Mutating a minibinder against a GIY-YIG superfamily endonuclease

The target, a predicted GIY-YIG superfamily endonuclease from Gammaproteobacteria: MLSPWFVYMVRTRQDTLYTGVTTDVDRRFSEHCQGGSKSARYLRGKAPLTLAWHQVVASKQQAMQLEYRVKRLPRRTKDKLVLGLLHLGDLFPEINLDSQVLEMGKSVE

The starting design, an 80-residue minibinder: GILAEFYEAQLRRGLGPARFRSNHRSLRRLLAEDPDVRRSPEQGQLYRFLERVVPAARASRDRREFERRVRRFAREARAQ

The site combined a helical stretch of the target, from Arg75 to Leu83, with strand residues including Arg11, Asp15 and Thr50. It offered many charged groups, along with the nonpolar side chains of Val82, Leu83 and the loop residue Leu85. The binder's second helix lay across this surface, while its fourth helix reached target Leu85. All complexes described here were computer models, and all binding outcomes were predicted rather than measured.

Each step tested a mutation on the working design, meaning the best design up to that point, which at first was the starting sequence.

Step 1. Ser26Thr, in the binder's second helix, was predicted to be deleterious. The serine had hydrogen bonded to target Arg11 and Asp79 while fitting against Asp79, Val82 and Leu83. With threonine, the binder could not be placed reliably on the target. Threonine keeps the hydroxyl, so its extra methyl group may have crowded the site or strained the helix.

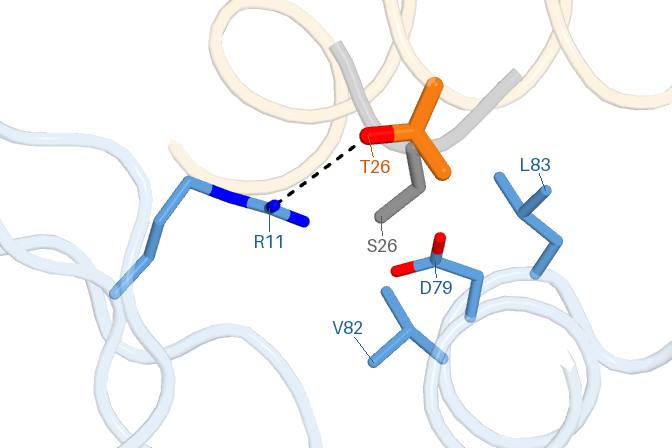
Ser26Thr with target Arg11, Asp79, Val82 and Leu83, showing the old side chain in gray, the new one in orange and target residues in blue. These views use one predicted model apiece and draw its polar contacts as dashes; the description keeps to bonds found in a majority of the models.

Step 2. Arg29Glu, a turn further along the helix, was predicted to be strongly deleterious. The arginine had formed a salt bridge with target Asp15 and rested against Arg75, despite their shared positive charge. The mutant had no dependable binding mode. Glutamate might seem a good partner for Arg75, but it probably put negative charge too close to Asp15.

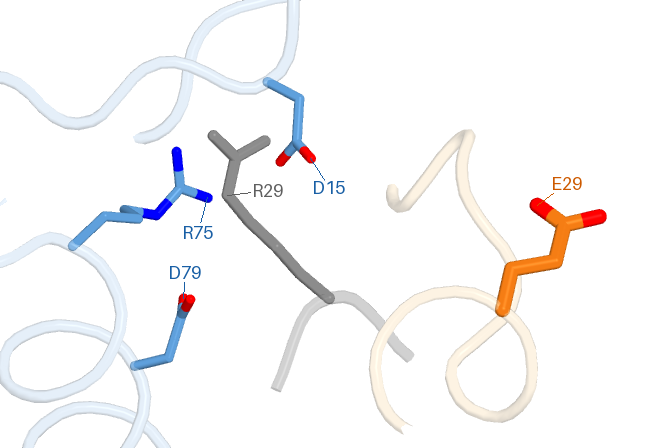
Arg29Glu, overlaid on the earlier design's pose, with target Asp15, Arg75 and Asp79.

Step 3. For Ser26His, the prediction was strongly deleterious, and no convincing complex emerged. An imidazole ring can form hydrogen bonds, but it needs far more room than serine had occupied between target Arg11 and Asp79. Together with the threonine result, this suggested a tight limit on size.

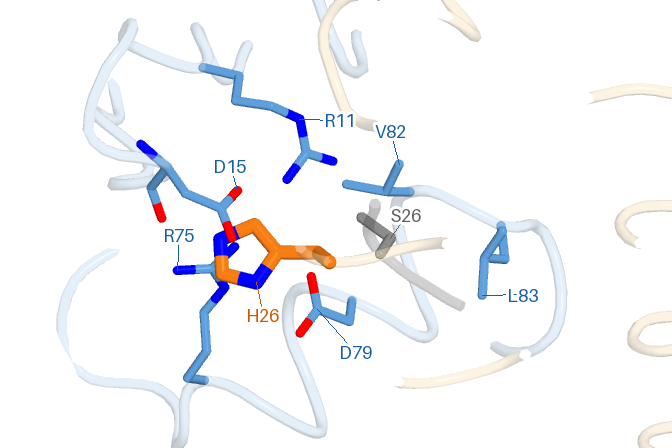
Ser26His, superimposed on the earlier pose, among target Arg11, Asp15, Arg75, Asp79, Val82 and Leu83.

Step 4. Ala4Glu, in the first helix, was predicted to be neutral. Neither residue made lasting contact with the target, so the added charge had no evident partner. Binder Ser22 stopped packing against target Arg11, at no apparent cost. The mutation was not kept.

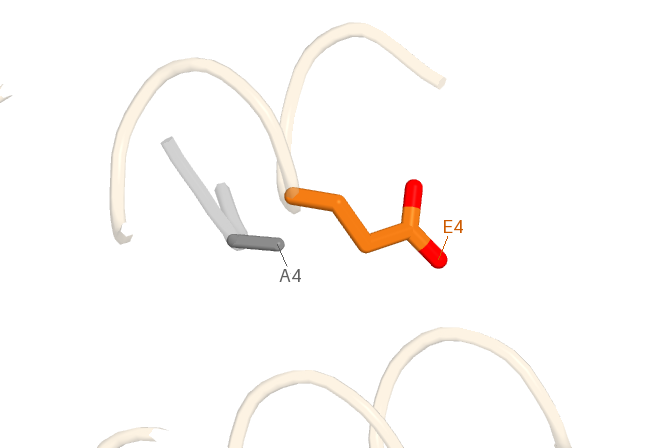
Ala4Glu, with no target residue near enough to draw.

Step 5. A strongly deleterious effect was predicted for Asn23Val, in the second helix. The asparagine had leaned on target Leu83, whereas the valine mutant found no trustworthy placement. Although valine looks like a natural neighbor for leucine, it branches close to the backbone, a shape that may have suited neither the helix nor the available space.

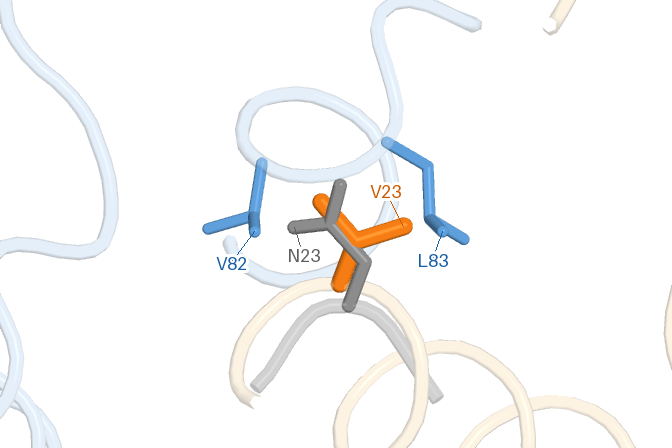
Asn23Val beside target Val82 and Leu83.

Step 6. Leu30Asp, also in the second helix, was predicted to be strongly deleterious. The leucine had lain against target Arg76 and Lys80, and its replacement left the binder's position uncertain. Those positive residues might appear to invite an acid, but both have long hydrocarbon stems. Leucine probably covered nonpolar surface that a short, charged aspartate could not.

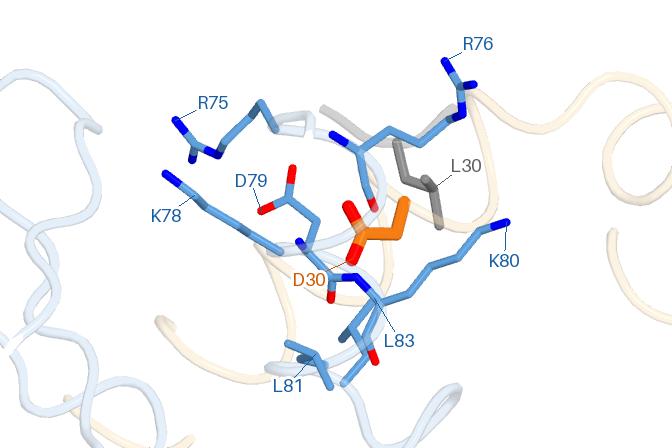
Leu30Asp, overlaid on the earlier pose, with target residues including Arg76, Asp79, Lys80 and Leu83.

Step 7. Near the start of the second helix, Ala18Asn was predicted to be neutral. The alanine had only grazed target Thr50, and the asparagine made no persistent contact. Little was lost or gained, and the working design retained alanine.

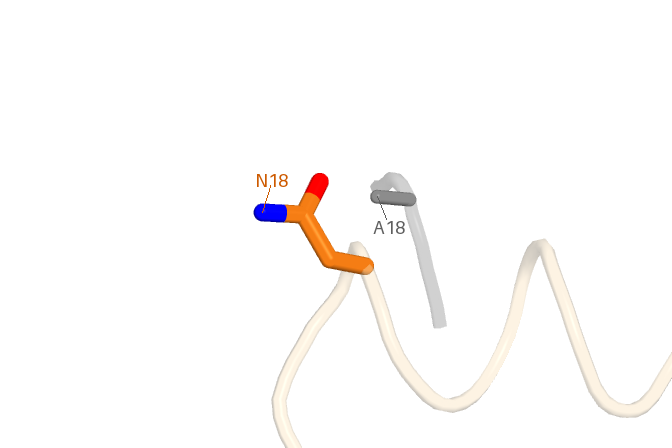
Ala18Asn, with no target residue within drawing range.

Step 8. Arg25Asp, in the middle of that helix, came out as strongly deleterious in the prediction. The arginine had packed against target Arg11, and the mutant gave no reliable complex. Aspartate offered an opposite charge but may have been too short to preserve the packing. It is also a poorer helix former, which could have contributed.

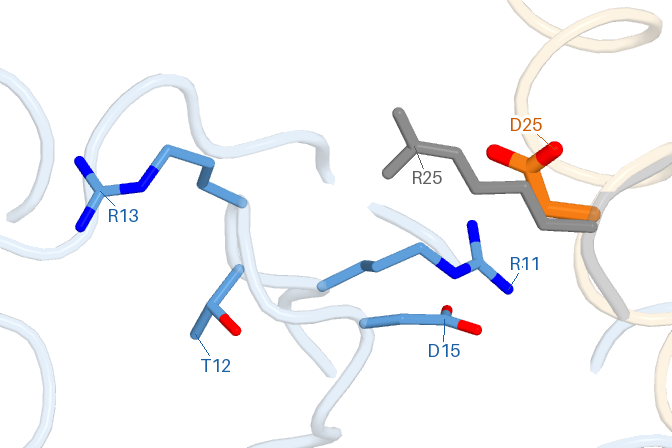
Arg25Asp with target Arg11, Thr12, Arg13 and Asp15.

Step 9. Arg29Leu was predicted to be strongly deleterious. Leucine could not replace the salt bridge to target Asp15, and the binding mode again became ill defined. With both an acidic and a nonpolar replacement faring badly, the position appeared to depend on arginine's positive charge and reach.

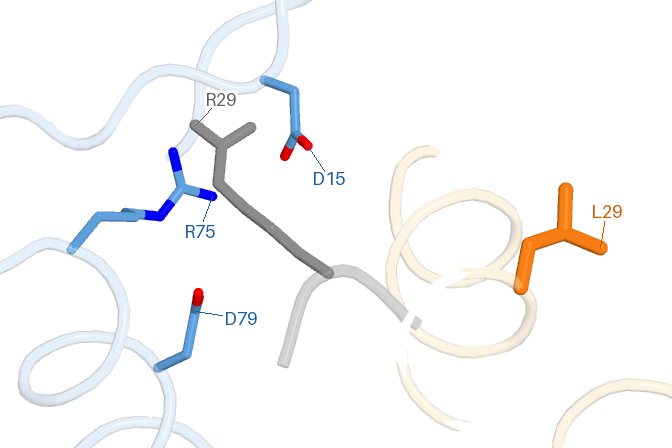
Arg29Leu, superimposed on the earlier pose, beside target Asp15, Arg75 and Asp79.

Step 10. At the end of the second helix, Glu33Arg was predicted to be deleterious. The glutamate had made only marginal contact with target Arg75 and Arg76, yet the mutant could not be positioned with confidence. Charges act at a distance, so the reversal plausibly turned a loose attraction into repulsion.

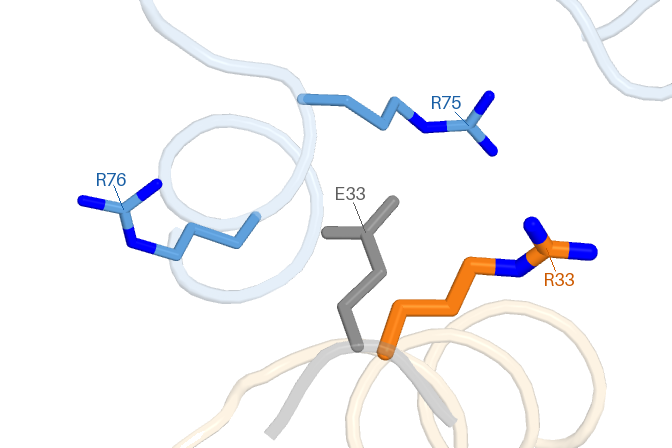
Glu33Arg near target Arg75 and Arg76.

Step 11. The prediction for Gln10Glu, in the first helix, was neutral. The glutamine had brushed target Leu83, while the glutamate held no regular contact. Binder Arg19 also lost its hydrogen bond to the backbone of target Leu51, suggesting that neither interaction was essential. The mutation was set aside.

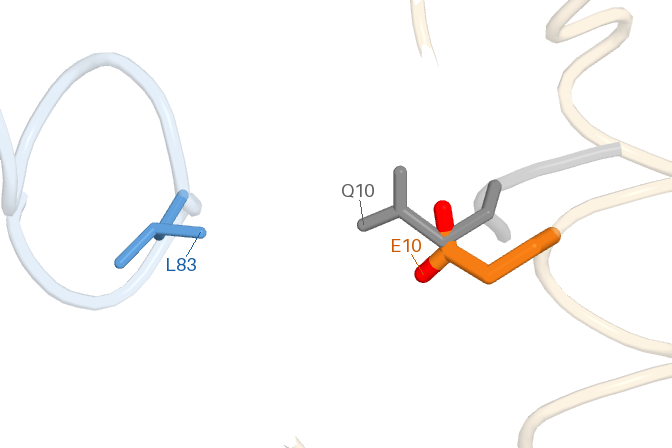
Gln10Glu with target Leu83.

Step 12. Glu42Phe, in the fourth helix, was predicted to be neutral. Neither side chain engaged the target consistently. Elsewhere, binder Phe6 gained packing against target Leu85, binder Gln10 hydrogen bonded to the backbone of target Leu83, and binder Arg19 hydrogen bonded to target His54. These additions brought no predicted advantage, and the starting sequence remained the working design.

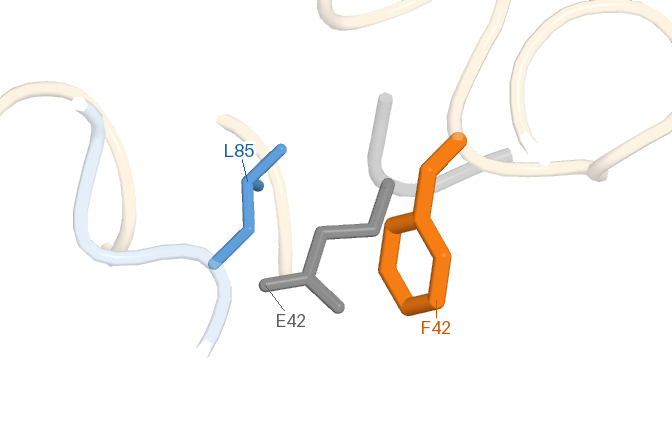
Glu42Phe with target Leu85.

Step 13. Gln43Leu, at the next position, was predicted to be strongly beneficial. Both glutamine and leucine packed against target Leu85, while binder Leu46 lost its contact with that residue. The gain therefore seemed to come from better matched chemistry: a hydrocarbon side chain can cover a leucine without the cost of taking a polar amide out of water. This mutant became the working design.

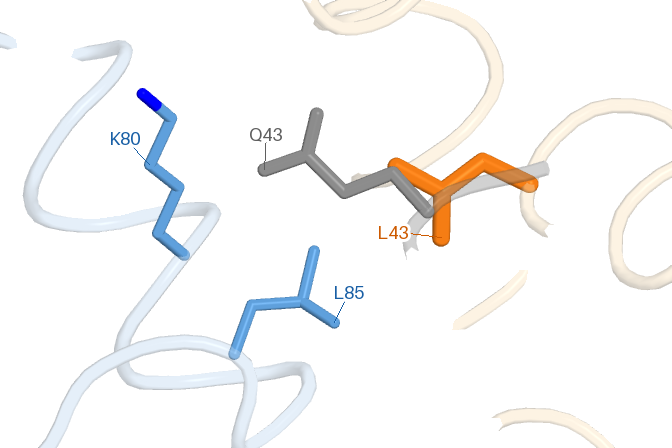
Gln43Leu beside target Lys80 and Leu85.

Step 14. Added to the design carrying Leu43, Gly44Arg was predicted to be neutral. This fourth-helix position had no stable contact with the target as either glycine or arginine, so the long side chain apparently found nothing useful to reach. Glycine stayed.

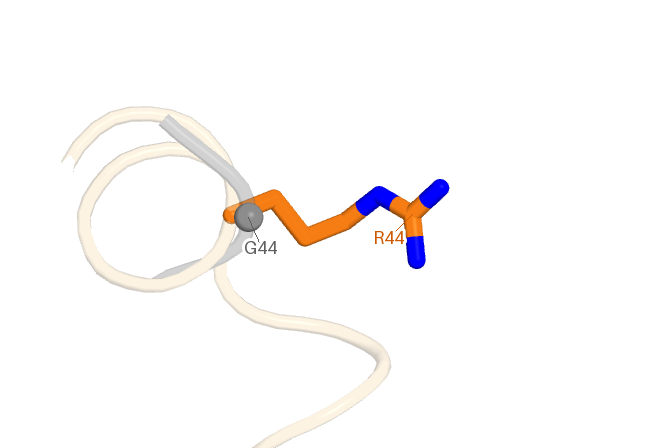
Gly44Arg, with no target residue close enough to show.

Step 15. Gly16Asn, in the loop before the second helix, was predicted to be beneficial. Neither residue maintained contact with the target, and binder Arg19 ceased to pack against target Ala52, so the contacts did not explain the gain. An effect on the loop's shape was one possibility. Asn16 joined Leu43 in the working design.

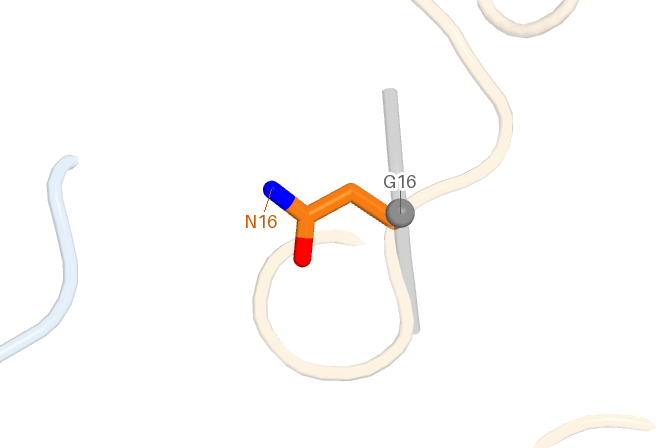
Gly16Asn, with no target residue near enough to appear.

Step 16. For Leu30Lys, the predicted effect was strongly deleterious. In the working design, the leucine sat against target Arg76, Asp79 and Lys80, and with lysine no credible arrangement was found. Repulsion from the basic residues may have played a part, but the earlier aspartate result pointed to a shared cause, the loss of nonpolar packing.

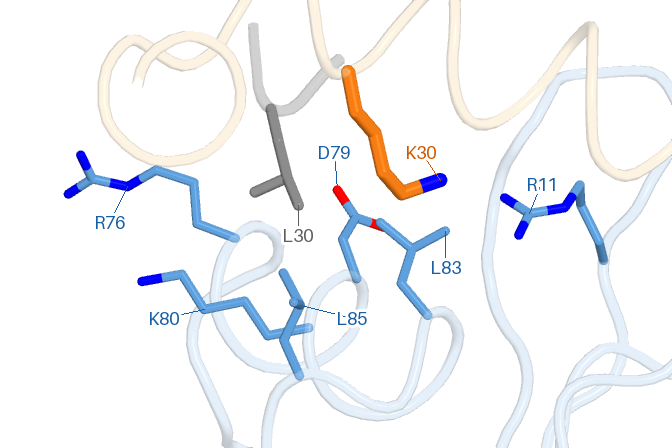
Leu30Lys among target Arg11, Arg76, Asp79, Lys80, Leu83 and Leu85.

Step 17. Asn23Ala was predicted to be neutral. The asparagine's packing against target Leu83 gave way to faint contact with Val82 and Leu83. The amide thus appeared dispensable, supporting the idea that valine's branched shape had been the problem in step 5. The working design kept asparagine.

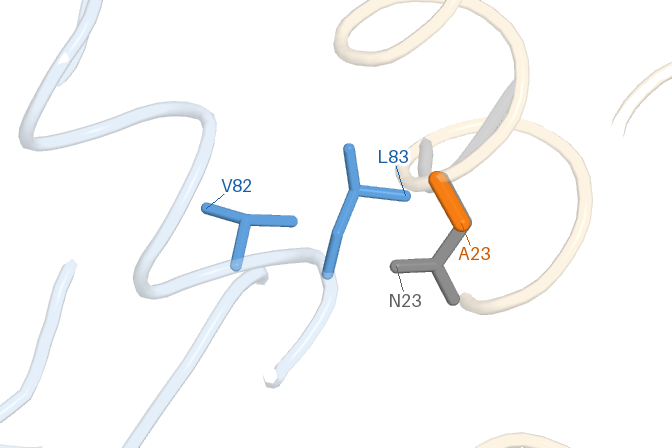
Asn23Ala beside target Val82 and Leu83.

Step 18. Glu8Arg, in the first helix, was predicted to be neutral. Neither residue had sustained contact with the target, which probably explained why a charge reversal was tolerated here. It was not carried forward.

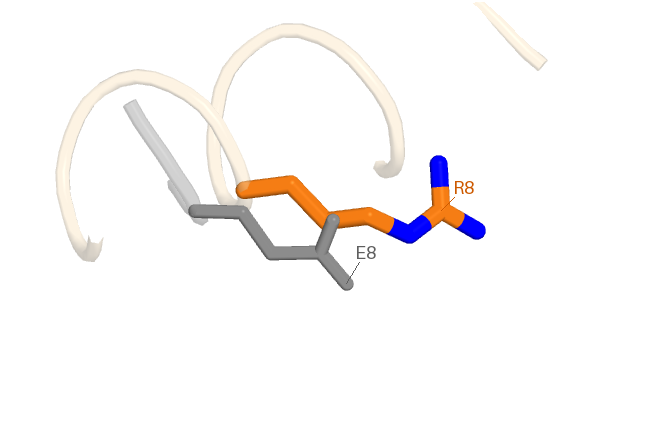
Glu8Arg, with no target residue close enough to draw.

The best design overall carried Gly16Asn and Gln43Leu: GILAEFYEAQLRRGLNPARFRSNHRSLRRLLAEDPDVRRSPELGQLYRFLERVVPAARASRDRREFERRVRRFAREARAQ

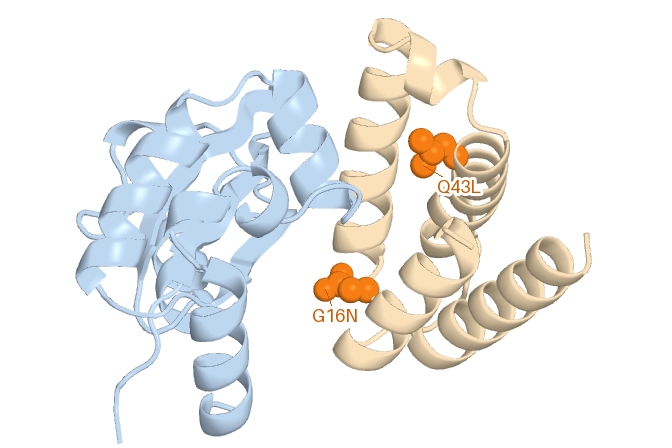
The final complex, with the target in pale blue, the binder in pale orange and the side chains introduced by Gly16Asn and Gln43Leu as orange spheres.

Together, the two mutations were predicted to be strongly beneficial relative to the start, and the interface was modeled with confidence. Binder Arg25 now formed a salt bridge with target Asp15, binder Arg29 bridged to both Asp15 and Asp79, and binder Asp34 paired with target Lys80. Binder Ser22 retained its hydrogen bonds to target Arg11, and binder Leu27 its packing against target Leu83.

For this target, the predictions favored an interface carried by the binder's second helix: a small hydrogen-bonding serine at position 26, long positive arginines at 25 and 29, and a nonpolar leucine at 30. They also favored leucine over glutamine at 43, facing target Leu85, and, for unclear reasons, asparagine over glycine at 16. Position 23 accepted asparagine or alanine but not valine. The predictions disfavored extra bulk at 26, aspartate at 25, loss of the positive charge at 29, either charge at 30, and arginine at 33 near the target's own arginines.